The target, [ribosomal protein bS18]-alanine N-acetyltransferase from Alteromonadaceae: MKPQFSPLTIQNSDPYFELHKQGQYSPWSRKIFEDCLTKPYFAYSLDHDNQPLGYYIAMTVLDEVTLMDIVVSSAHQGNGFGKSLLQHLLDHCNQNNIQQIWLEVRESNAAAINLYDNAGFILVEQRVNYYPSAKGKEDALIMCCYLG

The starting design, a 67-residue minibinder: MELSDEELARLFKLEKRPDGDGYVYEIEDPDGTRRIIESPSYAYNPRLAEEAERAILRYMRRRARRL

Predicted complex (target, then binder):
């Protein structure tokens, strides 16, 4: 059976909050995570046979979307699910007349940067010392996919 | 389209006010169309509010270029 996308809501959020905690250097609180499942956010989960594979959370402002969080389960990485999540976001945005998708990514996250580049995101800005890290701070790359 | 951020905010009559855990923004396009934007509600993570403000600024800049 193919993995399937479903809206990620507070009611089905428990396994995806666990993925969030595993996938983030500085994870959000449960309250913040849950609040990001309601307007102006939207979110989708990817699941196979009751196994949580990943999710994304995005925010709509006017005609733009910002990708706020995208996580693939560590147990299922390397199977193309990150690409599947990102493609679903792109399709959703195209269907809703979104003009631009924005995201931020740690400069050290080569896998995510390659994923975004292959999906048509381009580098727009680098913000020095934006993220906290184990060795102090780390730059953020600001990338955009223009849909227009 | 080289208006400063402050000039754009004046042109679109940008107002920001607290609302619960977040903010509400109101802008008026130069043609009189009003828009209300609820930002991400996080006092706990100001980065979320910053993303909404950047998106609003980018929108205003794009609309100003079409004038």
């Amino acid at each position: 059976m193919k993995p399937q996308f479903s809206p990620l809501t507070i009611q089905n959020s428990d396994p995806y909050f666990e993925l969030h905690k595993q996938g983030q250097y500085s994870p959000w609180s449960r309250k913040i995570f849950e609040d990001c499942l309601t307007k102006p956010y939207f979110a989708y989960s990817l699941d196979h046979d009751n196994q949580p594979l990943g999710y994304y959370i995005a925010m709509t402002v006017l005609d733009e979307v910002t990708l706020m969080d995208i996580v693939v389960s560590s147990a299922h990485q390397g199977n193309g699910f990150g690409k599947s999540l990102l493609q679903h976001l792109l399709d959703h945005c195209n269907q809703n007349n979104i003009q631009q998708i924005w995201l931020e990514v740690r400069e050290s996250n080569a896998a995510a940067i390659n994923l975004y580049d292959n999906a048509g995101f381009i580098l727009v800005e680098q913000r020095v010392n934006y993220y906290p890290s184990a060795k102090g701070k780390e730059d953020a790359l600001i990338m955009c996919c223009y849909l227009g | 389209m080289e208006l400063s951020d402050e000039e754009l905010a004046r042109l679109f009559k940008l107002e920001k006010r607290p609302d619960g855990d977040g903010y509400v923004y109101e802008i008026e396009d130069p043609d009189g169309t009003r828009r209300i934007i609820e930002s991400p509600s996080y006092a706990y993570n100001p980065r979320l509010a910053e993303e909404a403000e950047r998106a609003i600024l980018r929108y205003m800049r794009r609309r100003a270029r079409r004038l």

The site combined nonpolar target residues (I32, V61, L62, M68, W102) with charged ones (K31, D63, E64, E104, R127). The binder met it mainly through its second helix, assisted by its third strand and loops. All structures and outcomes here were computed, so they are predictions of binding, not measurements.

Replacements always refer to the binder. Each mutant was built on and compared with the template, the best design up to that point.

## Mutant 1: E51L

Were the binder to take on E51L, the predicted result would be an improvement in binding. The glutamate, in the second helix, had rested against target T66, close to the like charge of target E104. Leucine packed on target M68 instead, and binder E50 gained a salt bridge to target R127. Trading a repulsion for a nonpolar contact probably explained the gain. This mutant became the template.

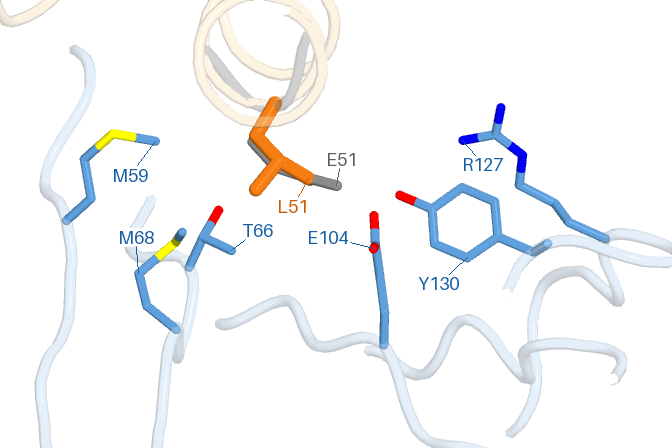
E51L near target T66, M68 and E104, with the old side chain gray, the new one orange and target residues blue. In every panel, a dashed line is a polar contact in that particular model; a bond that most other predictions lack is treated as absent in the text.

## Mutant 2: S41L+R47K+R58P

What S41L+R47K+R58P did in the model was reduce binding sharply, leaving no reliable bound arrangement. In the template, loop residue S41 had only grazed target D35, while R47 had bonded to target E104 and Y130. R58 had packed on target W102 and paired with target E64. Proline both removes that charge and tends to disrupt helices, making it a plausible culprit, but the three effects could not be separated.

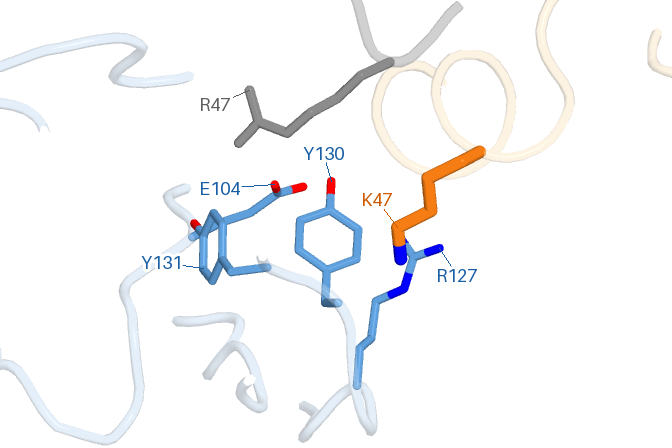
R47K, laid onto the template's pose, near target E104, R127 and Y130.

## Mutant 3: Y42M+R54D

Carrying Y42M+R54D, the binder was predicted to attach about as firmly as before. Loop residue Y42 had brushed target Y41 and M59, and methionine made no lasting contact. In the second helix, aspartate removed the like-charge pairing of R54 with target R127 but scarcely reached that residue. Binder L51 picked up packing on target M59, to no net benefit, and the template stayed.

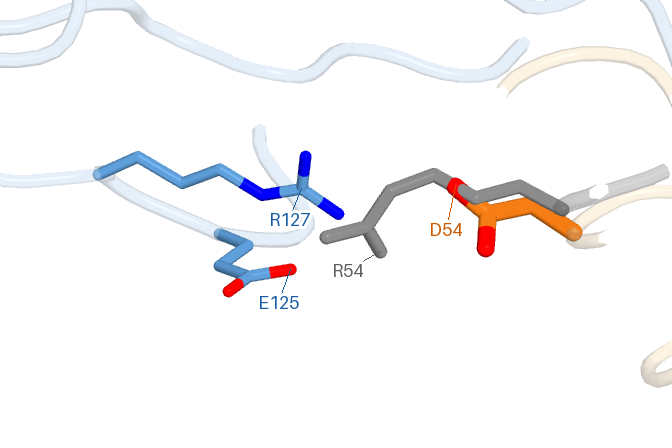
R54D beside target E125 and R127.

## Mutant 4: R58L

R58L was expected to weaken binding severely, and the model could no longer place the binder with confidence. Arginine had laid its long side chain against target W102 and E64 while forming a salt bridge with the latter. Leucine suits a helix well, so the loss pointed to a need for arginine's reach, charge or both. It also suggested that losing R58 could have sufficed to undo mutant 2.

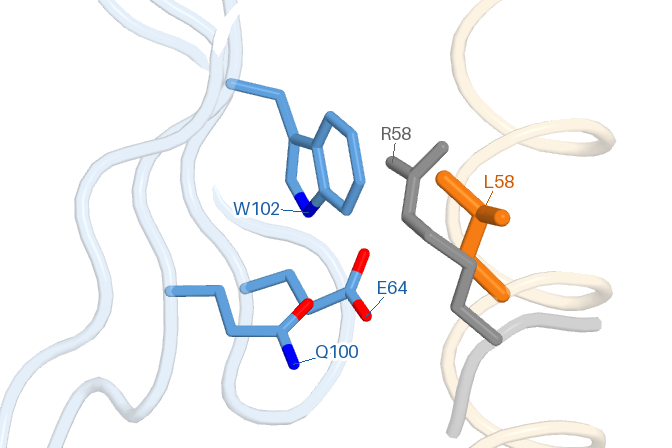
R58L among target E64, Q100 and W102.

## Mutant 5: R54T

With R54T, the predicted result was essentially no change in binding. Threonine removed the positive charge near target R127 and made no persistent contact of its own. That repulsion had apparently cost little, perhaps because flexible charged side chains can move apart.

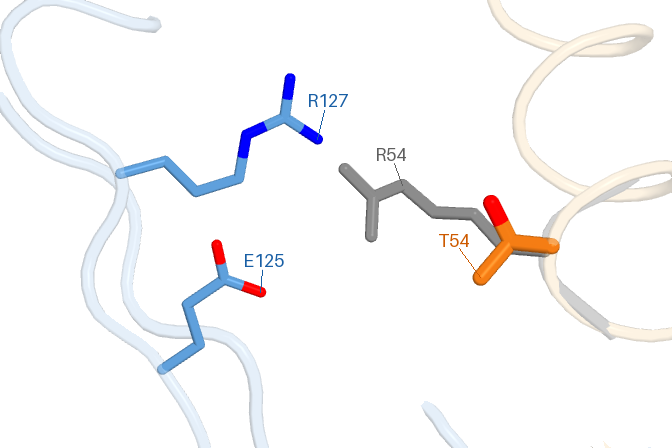
R54T near target E125 and R127.

## Mutant 6: E38L

What E38L did was leave modelled binding about as it was. In the third strand, glutamate and leucine alike only skimmed target P40. The added hydrophobic group presumably had too little surface within reach to bury.

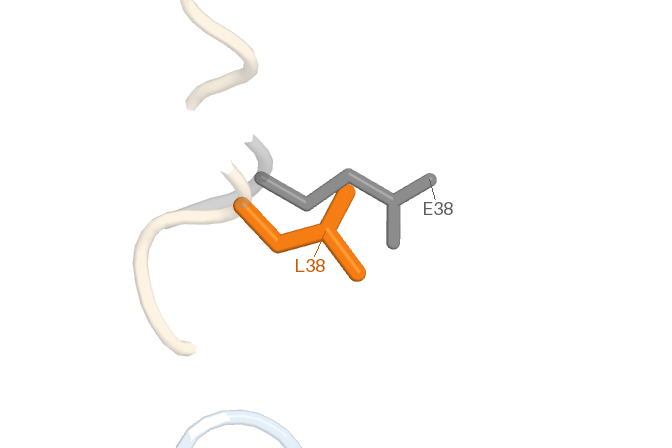
E38L, with no target residue close enough to be drawn.

## Mutant 7: L48H+A55S

Carrying L48H+A55S, the binder was predicted to attach more firmly. Both positions lay in the second helix. L48 had made only glancing contact with target I32, Y41 and M68, whereas histidine packed on target W28, Y41 and M68 and hydrogen-bonded to Y41. A flat, polar ring seemed well matched to this aromatic pocket. Serine kept alanine's contact with target V61 and added packing and a hydrogen bond to target E64. Either replacement could have contributed, and both entered the template.

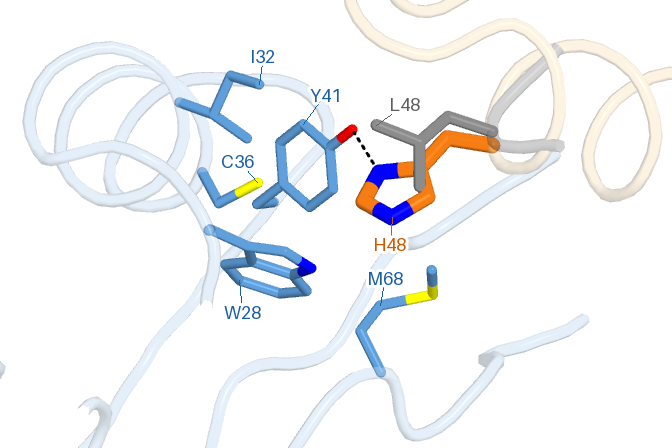
L48H among target W28, Y41 and M68.

## Mutant 8: R35H+N45A+A52I

R35H+N45A+A52I was expected to improve binding. In the third strand, H35 packed on target L62 as arginine had, while loop residue A45 gave up a faint contact with target I32. In the helix, A52 had hardly reached target M59 and V61, and the larger isoleucine packed on both. Binder Y44 also gained a hydrogen bond to target D35, while binder P40 lost its packing on target M59. Better filling of a nonpolar patch was a plausible cause, though A52I was not tested alone. All three were carried forward.

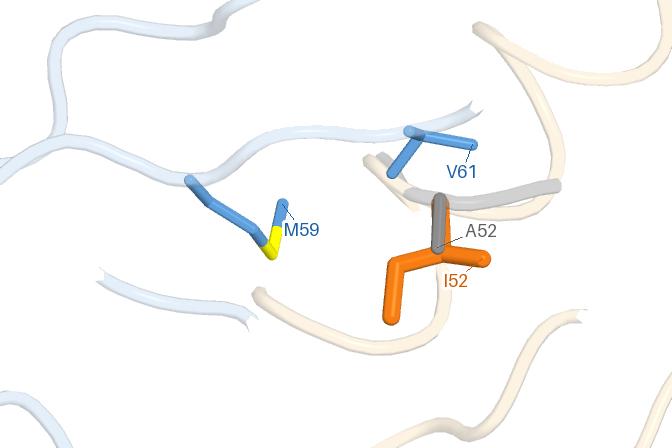
A52I against target M59 and V61.

## Mutant 9: S55A

Were the binder to revert through S55A, predicted binding would hardly change. Alanine kept the packing on target V61 and lost the hydrogen bond to target E64. That bond thus appeared dispensable, which hinted that H48 had mattered more in mutant 7. The template kept serine.

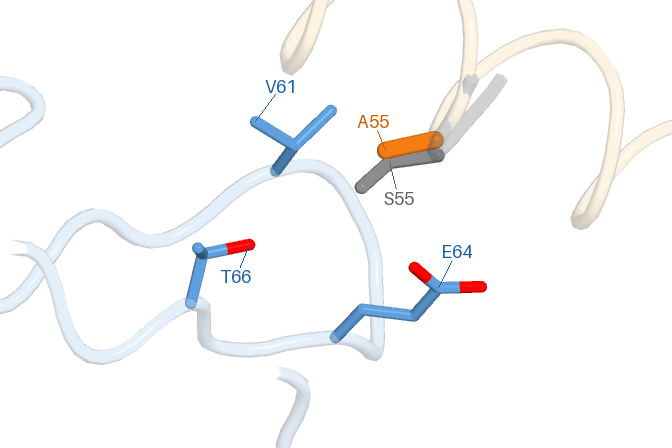
S55A near target V61, E64 and T66.

## Mutant 10: V24T

V24T left computed binding much as it was. Neither side chain at this position in the second strand held any contact with the target, and threonine's similar shape probably left the strand undisturbed.

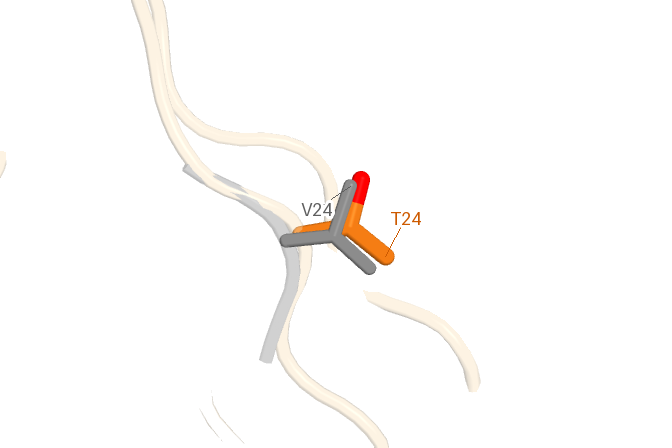
V24T, with no target residue near enough to show.

## Mutant 11: P40K+R54E

Carrying P40K+R54E, the binder was predicted to hold with about equal firmness. Loop residue P40 had just brushed target Y41, and lysine hydrogen-bonded to target T38 and the backbone of target K39. R54, which in this template paired with target E125, gave way to a glutamate that paired with target R127. Binder E50 meanwhile lost its own bridge to R127, so the charges seemed mainly to have swapped partners. The template was retained.

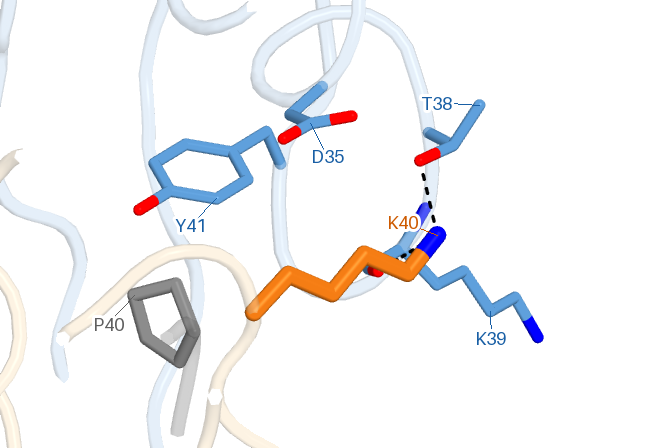
P40K near target T38, K39 and Y41.

## Mutant 12: Y44D

Y44D was expected to leave binding roughly as it was. Aspartate in this loop still packed on target I32 but lost tyrosine's hydrogen bond to target D35. Neither that bond nor the aromatic ring appeared necessary.

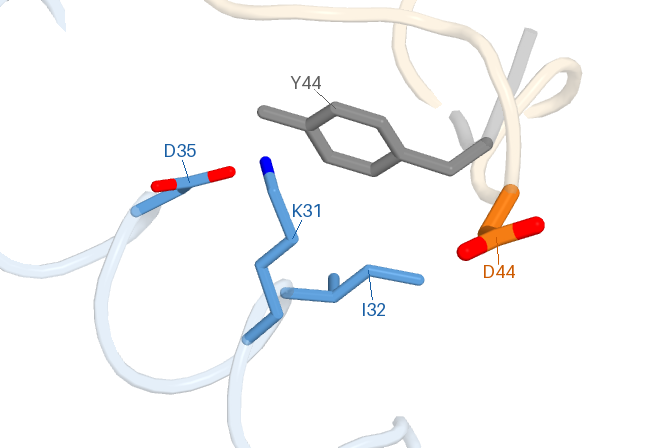
Y44D near target K31, I32 and D35.

## Mutant 13: Y59L

Were the binder to take on Y59L, the model foresaw a loss of binding. Tyrosine, late in the second helix, had packed on target L62 and D63, while leucine touched target V61, L62 and E64. Elsewhere, binder I52 lost its packing on target V61, and binder R47 its hydrogen bond to target Y130. The broad ring may have seated the helix against this target loop in a way leucine could not. The template kept tyrosine.

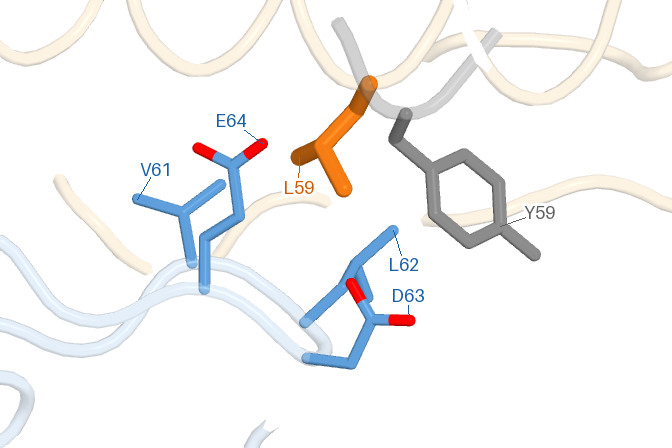
Y59L beside target V61, L62, D63 and E64.

## Mutant 14: S55Y

What S55Y did was reduce predicted binding greatly. Tyrosine still packed on target V61, and exchanged serine's hydrogen bond to target E64 for packing and a hydrogen bond with target T66. However, binder E50 and R54 lost their salt bridges to target R127 and E125, and binder R62 lost its hydrogen bond to target Q100. Since alanine had been tolerated, bulk was the likely problem, with the ring wedging the helix out of position.

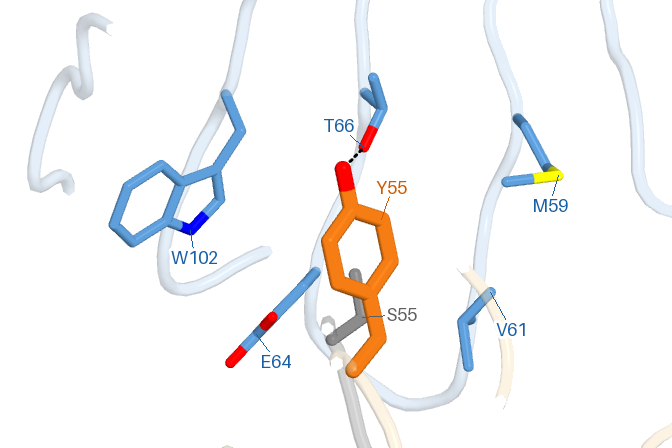
S55Y among target V61, E64, T66 and W102.

## Mutant 15: E28V+S39A

With E28V+S39A, the binder was predicted to attach about as firmly as the template. These positions, in the second and third strands, had no stable contact with the target before or after. Binder R47 gained packing on target Y131, without evident benefit.

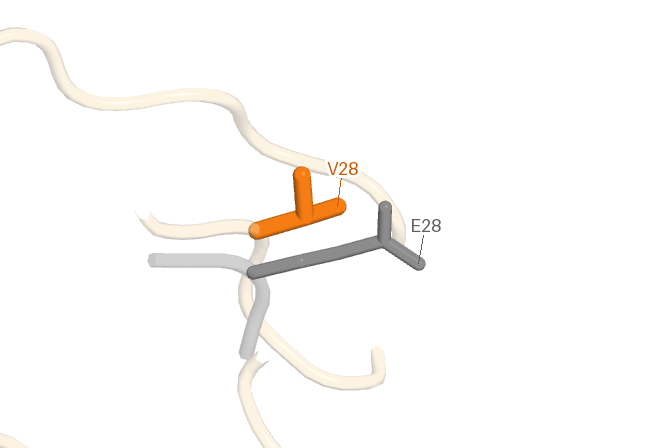
E28V, with no target residue within drawing range.

## Mutant 16: R47E

R47E was expected to leave binding largely unchanged. Arginine, early in the second helix, had formed a salt bridge with target E104 and both packed on and hydrogen-bonded to target Y130. Glutamate merely grazed Y130. The contacts did not explain why this charge reversal cost so little.

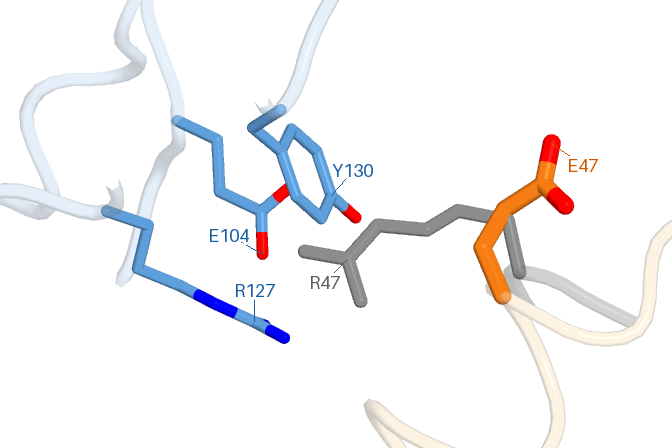
R47E near target E104, R127 and Y130.

## Mutant 17: P40K+Y44I+R54E

Were the binder to take on P40K+Y44I+R54E, predicted binding would stay about the same. K40 again hydrogen-bonded to target T38 and K39, and also packed on target P40. I44 packed on target K31 and I32 but lost the hydrogen bond to target D35. E54 again took over target R127 from binder E50, this time lying near the like charge of target E104. Gains and losses may have been small or offsetting, and the template stayed.

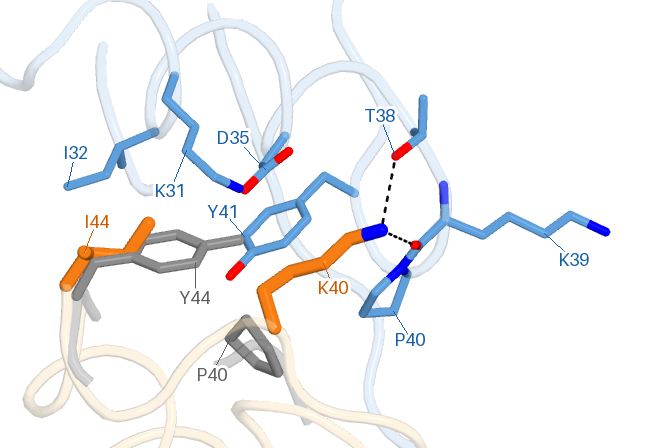
Y44I and P40K near target K31, I32, T38, K39 and P40.

## The final design

The best design was mutant 8, carrying R35H+N45A+L48H+E51L+A52I+A55S. Its interface was modelled with confidence, and it was predicted to bind far better than the start.

Its sequence: MELSDEELARLFKLEKRPDGDGYVYEIEDPDGTRHIIESPSYAYAPRHAELIERSILRYMRRRARRL

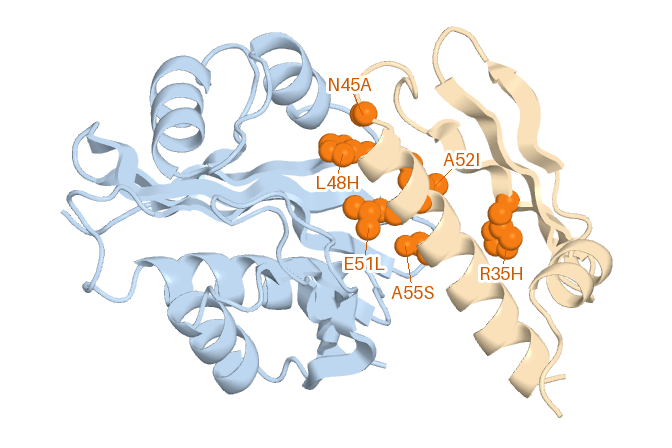
The final complex, with the target pale blue, the binder pale orange and side chains differing from the start as orange spheres.

## What the target asked of a binder

The predictions favored an interface carried by the second helix. They called for arginine at binder position 58, against target E64 and W102, and tyrosine over leucine at 59, against target L62 and D63. Position 55, facing target V61, needed a small side chain such as serine or alanine. At 51, leucine on target M68 was preferred to an acid near target E104.

Histidine at 48, by target W28 and Y41, and isoleucine at 52, on target M59 and V61, belonged to improved designs, though neither was tested alone. Binder I27, H35 and I37 also packed on target L62, and binder R62 paired with target D63 and E64, but how much these contributed remained unknown.

Binder positions 40, 44, 47 and 54 tolerated very different side chains, and rearranging their polar contacts brought no predicted gain. The changes to avoid were loss of R58, bulk at 55 and loss of the ring at 59.